Q: The target is the transcription antitermination factor NusB from Peptostreptococcaceae.

Target sequence: MDAREVGFKVLCDIEKNDNYSNIAINKHFKNLEISDMDRGLATELIYGVIENKYYLDYIINKLSKIKVKKMSTYVTIFLRMGTYQILFLASISDYAAVNETVKLSKK

Starting minibinder: NIDEFLEYADIFRRGVNGEPFTEEDKEKIKSNPSLFFAAAAILILLAAAMAAAAGEDVEEEIEAAEEVIEEGEEVISE

Backbone model:
Amino acid sequence: MDAREVGFKVLCDIEKNDNYSNIAINKHFKNLEISDMDRGLATELIYGVIENKYYLDYIINKLSKIKVKKMSTYVTIFLRMGTYQILFLASISDYAAVNETVKLSKK
Amino acid sequence: NIDEFLEYADIFRRGVNGEPFTEEDKEKIKSNPSLFFAAAAILILLAAAMAAAAGEDVEEEIEAAEEVIEEGEEVISE
């Protein structure tokens, strides 16, 4: 399980269940076998999205005809994570965000 | 700032709609190429997520977007 998949699951849990972020992180990281690098990236994504949630939603809402509040939880979390990576993680390629979109198309 | 980001998004959208880059557009892309490509990536991400949620095919839109990305890369290479 890679960092983006872990981050997605944690952020969905927080959004759906109104959990405190530290509790949701501990629950999903317990007994998780991932590299220290992937754990660090997942942590960065989770907290980065939480800290910037309203800014990320603002950008998404400016670009989208459909507002974030009318989107499904999964689409919302996917868009927040992708937007965060593009805007705040300068080393992340635009093609990684496109690949995550292809995964979303399976729904 | 957000206004500058939205200006780059507009340049990209016009390119996807088939409008050639103006000289002003080219100068703006050269001034901050990273922001132009960031706006492009977010617009592609948004289009694909919306198409997937609606059960629609997005390949034609992605192909058009890739052509505009290539044009932007050529601008910064000149």

Nothing here is measured in a lab: the structures are computed, and each effect is judged by how a prediction model rates the interface.

What does F to N at position 37 of the binder do?

A: It is predicted to be harmless. On the binder's third helix, F37 only grazes the target's D94, as does asparagine, so the ring seems to add little. Only mutants that come out ahead are kept, so the starting design remains the running best.

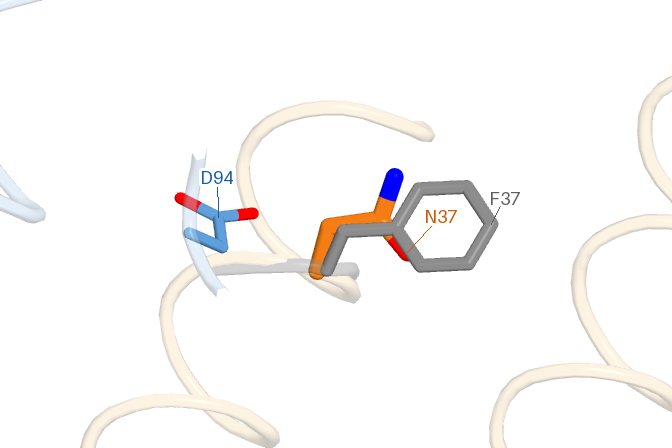
F to N at position 37 beside target D94, with the old side chain gray, the new one orange and the target blue. In every panel, a dashed line is a polar contact in that particular model; the text follows the consensus of the predictions, so the two can differ.

Q: And I to Y at position 42?

A: Predicted binding is weaker. I42, also on the third helix, rests against the target's L63, T83, I86 and L87. Tyrosine loses L87, and the binder's I2 shifts from target Y58 to I59. This largely nonpolar patch probably suits a compact aliphatic side chain better than a ring bearing a hydroxyl.

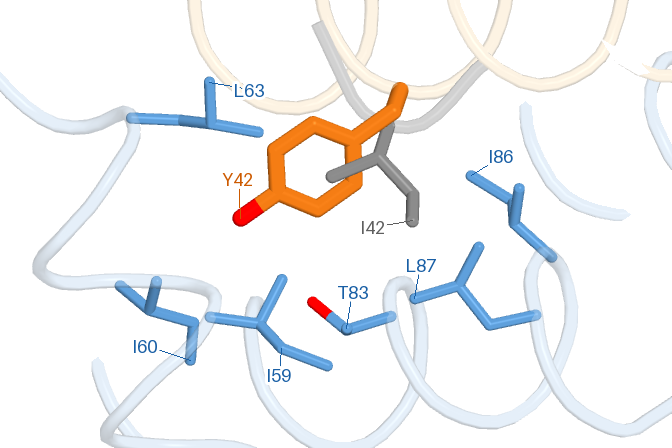
I to Y at position 42, with target L63, T83, I86 and L87.

Q: What about R to Q at position 13, in the first helix?

A: The prediction is essentially unchanged. Arginine donates a hydrogen bond to the backbone of target L63, while glutamine hardly reaches that residue, so the bond appears dispensable.

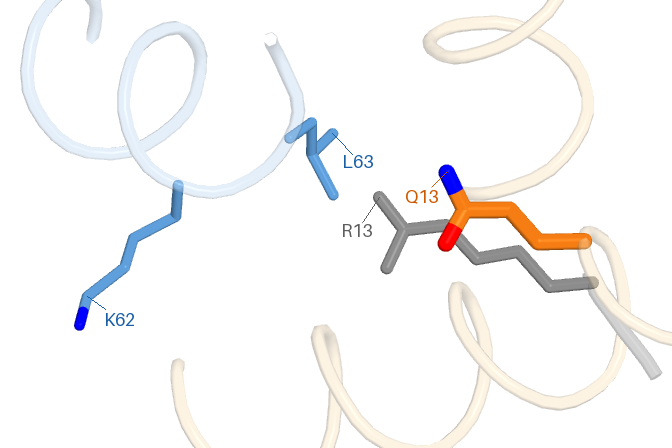
R to Q at position 13, near target K62 and L63.

Q: How does L to S at position 45 fare?

A: It comes out behind in the prediction. From the third helix, L45 nestles against the target's F78, L79, G82 and T101. The mutant cannot be placed reliably on the target, so its contacts are unknown, but a small polar serine would presumably cover this greasy surface poorly.

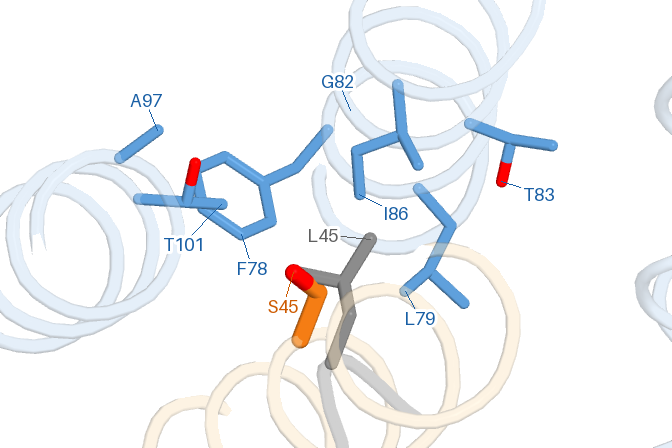
L to S at position 45, with target F78, L79, G82 and T101.

Q: And A to F at position 38?

A: That replacement is predicted to be damaging. A38, on the third helix, just brushes the target's I86 and L87. With phenylalanine, the modelled arrangement is too uncertain to interpret. A rigid ring may fit badly here, though that is a guess.

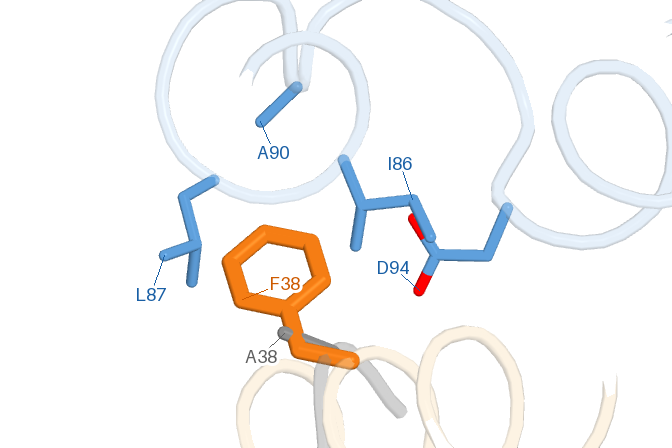
A to F at position 38, near target I86, L87 and D94.

Q: What happens with L to F at position 6?

A: Predicted binding is stronger, and this mutant becomes the running best. On the first helix, leucine leans only on target K62, whereas phenylalanine reaches Y58, I59 and L63 as well. The broad ring probably buries more nonpolar surface. Meanwhile, binder I2 trades target Y58 for Y55 and I59, and binder I42 lets go of L63.

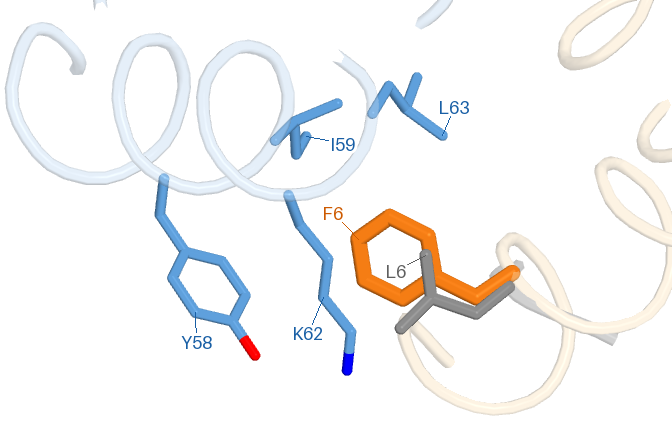
L to F at position 6, with target Y58, I59, K62 and L63.

Q: What about L to I at position 46?

A: It is predicted to be tolerated, without a gain. L46, on the third helix, meets the target's L63, S64 and L79. Isoleucine loses L79 but keeps the others, which apparently suffices.

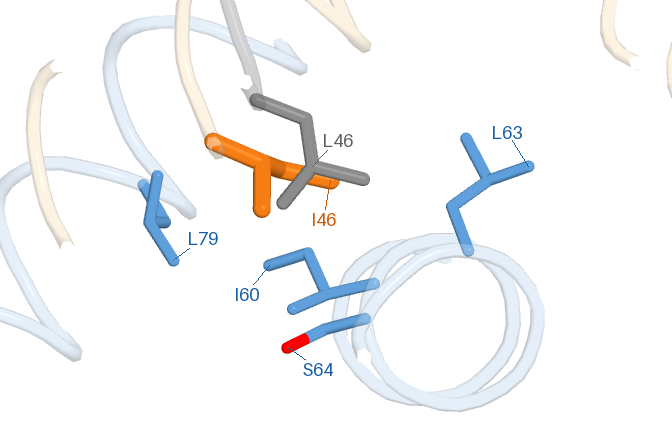
L to I at position 46, with target L63, S64 and L79.

Q: And A to I at position 41, on the same helix?

A: This mutant falls behind the running best in the prediction. Alanine sits against target I86, and isoleucine adds contact with D94. Pressing a larger nonpolar group against a carboxylate may crowd it or deprive it of water.

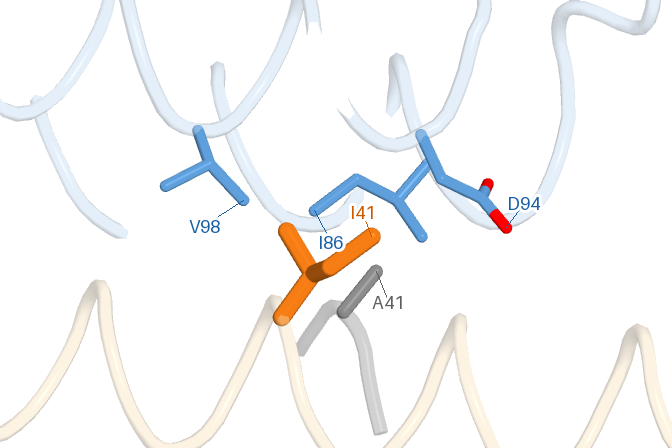
A to I at position 41, with target I86, D94 and V98.

Q: What does F to A at position 6 do?

A: It weakens predicted binding. Alanine has no lasting contact with the target's Y58, I59, K62 or L63, which suggests that the ring's coverage matters. Elsewhere, binder L43 loses target L63, while binder I42 gains it and binder E66 meets target Y95, evidently too little to compensate. F6 stays.

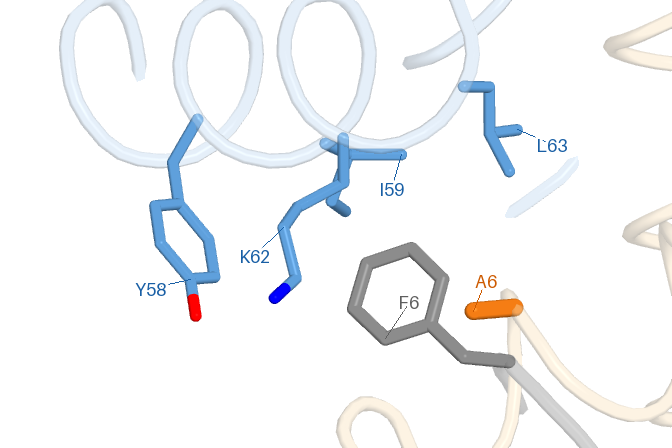
F to A at position 6, with target Y58, I59, K62 and L63.

Q: How about D to S at position 57?

A: The prediction calls it harmless. This binder position lies in a loop, and neither side chain makes persistent contact with the target.

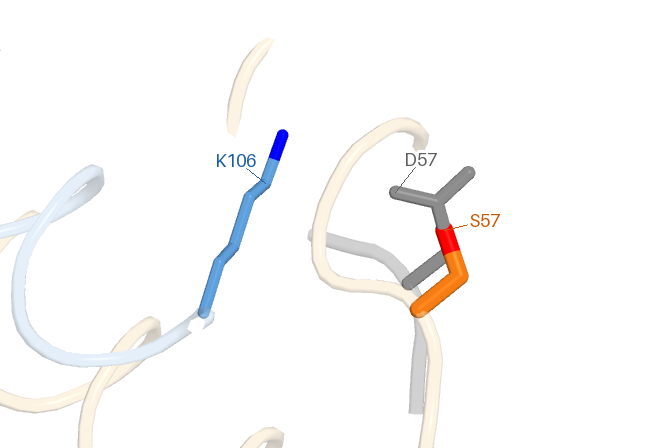
D to S at position 57, with target K106.

Q: And A to L at position 49?

A: Predicted binding is much stronger, making this the running best, with F6 retained. On the third helix, alanine touches only target L79, while leucine extends to F78 and V102 too. It likely fills hydrophobic space that a methyl group leaves open. Binder A41 also picks up target D94, and binder L45 picks up V98.

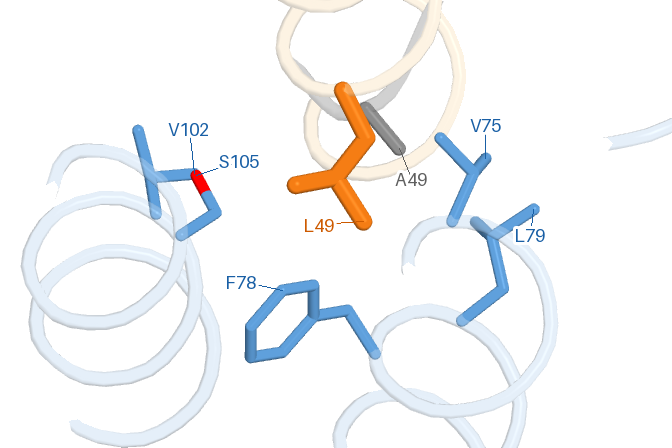
A to L at position 49, with target F78, L79 and V102.

Q: With that in place, what does F to L at position 6 do?

A: The reversal is predicted to be harmful. Leucine again holds only target K62, giving up Y58, I59 and L63. Binder I2 slips from target Y55 to Y58 and binder F5 loses L87, although binder I42 regains L63. The ring seems to matter even alongside the binder's L49, and it stays.

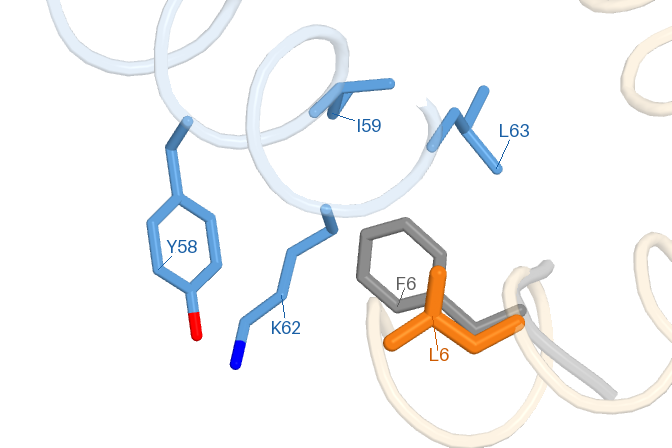
F to L at position 6, with target Y58, I59, K62 and L63.

Q: What about M to Y at position 50?

A: It comes out far behind in the prediction. M50, on the third helix, lies against I66 and M71, both loop residues of the target. Tyrosine keeps only I66. Flexible methionine can probably follow this surface in a way that a flat ring cannot.

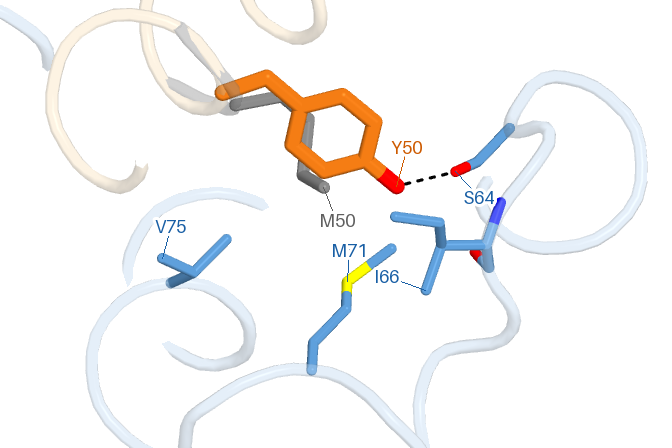
M to Y at position 50, with target I66 and M71.

Q: And I to V at position 42?

A: Predicted binding holds about level, so isoleucine stays. Valine keeps the target's T83 and I86 and loses L87. Tyrosine loses L87 too, so its penalty more likely comes from bulk or polarity than from that missing contact.

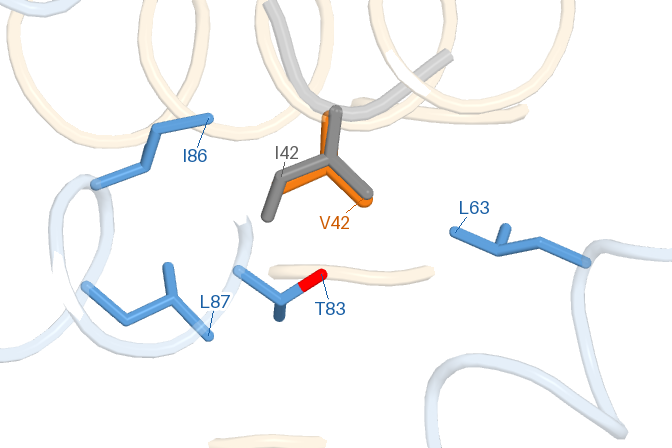
I to V at position 42, with target T83, I86 and L87.

Q: How does M to W at position 50 fare?

A: It is predicted to be highly damaging. Like tyrosine, tryptophan retains target I66 and loses M71. Both results suggest a site poorly shaped for large, rigid aromatics.

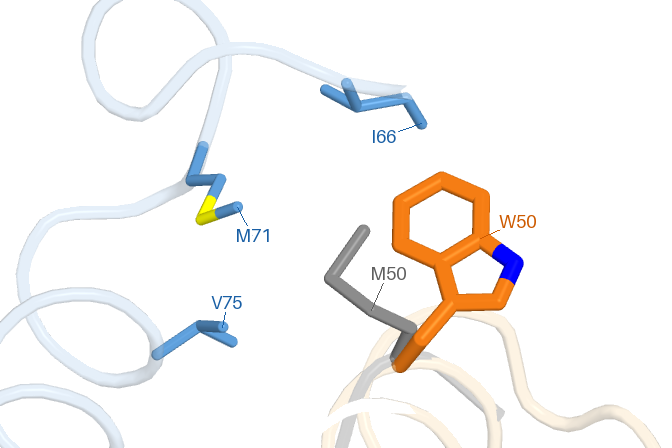
M to W at position 50, with target I66, M71 and V75.

Q: What happens with L to F at position 49?

A: Predicted binding is much weaker, so leucine stays. Phenylalanine keeps the target's F78 and L79 and adds V75 and T101, but loses V102, as does the binder's A48. The ring may be too bulky to seat the helix properly, despite its new neighbors.

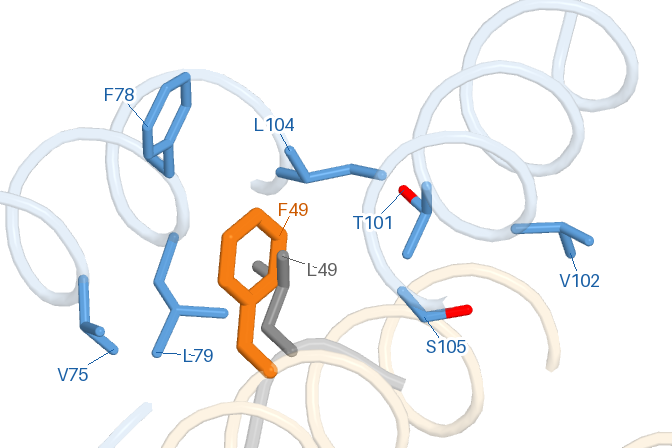
L to F at position 49, with target V75, F78, L79, T101 and V102.

Q: And A to K at position 38?

A: This mutant comes out ahead in the prediction and becomes the running best. Alanine merely skims the target's I86, L87 and D94. Lysine lies along I86, donates a hydrogen bond to its backbone and forms a salt bridge with D94. A flexible chain with a positive tip seems to suit this mixed surface, offering polar interactions that phenylalanine cannot.

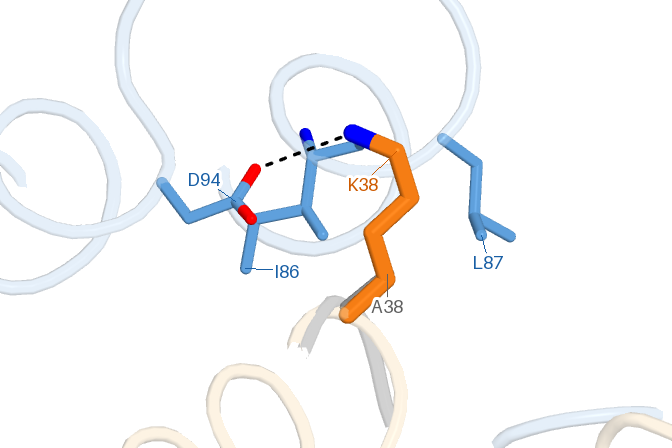
A to K at position 38, with target I86, L87 and D94.

Q: What about F to L at position 5?

A: It is predicted to be tolerated, but is not carried forward. F5, on the first helix, contacts the target's I59, L63 and L87, while leucine keeps only I59. Binder I42 regains target L63, perhaps offsetting the loss.

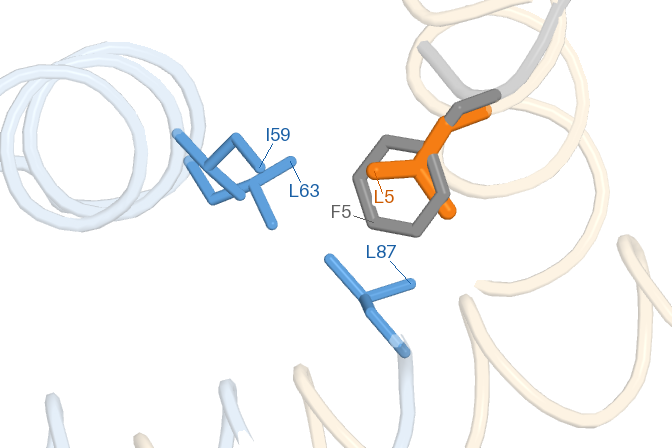
F to L at position 5, with target I59, L63 and L87.

Q: Which design is best overall?

A: The one combining L to F at position 6, A to L at position 49 and A to K at position 38. Its predicted binding is far stronger than the starting design's, and its interface is modelled with confidence.

Final sequence: NIDEFFEYADIFRRGVNGEPFTEEDKEKIKSNPSLFFKAAAILILLAALMAAAAGEDVEEEIEAAEEVIEEGEEVISE

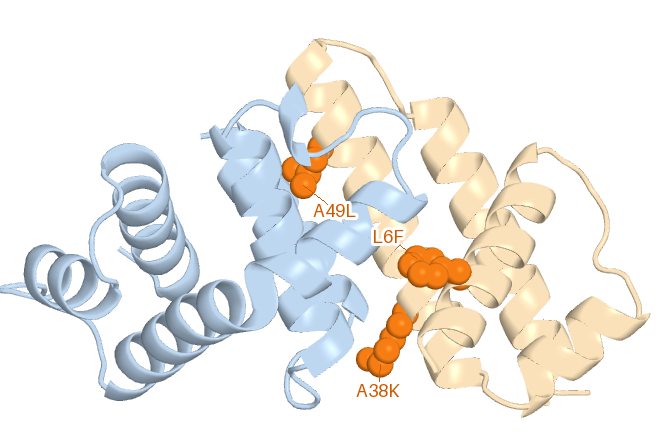
The whole final complex, with the target pale blue, the binder pale orange and the side chains that differ from the start as orange spheres.

Q: So what does this target want from a binder?

A: The predictions favor a mostly hydrophobic face, built from the binder's first and third helices, with carefully sized side chains. They favor phenylalanine at position 6 over the target's Y58, I59, K62 and L63, leucines at 45 and 49 around target L79, and flexible methionine at 50 against target I66 and M71. Lysine at 38 adds a charge complementary to target D94.

There is latitude for valine at binder position 42, isoleucine at 46 and leucine at 5, and the replacements at 13, 37 and 57 make little predicted difference. The predictions disfavor the aromatic rings tried at 38, 42, 49 and 50, isoleucine in place of the small alanine at 41, serine at 45, and shrinking position 6 to leucine or alanine.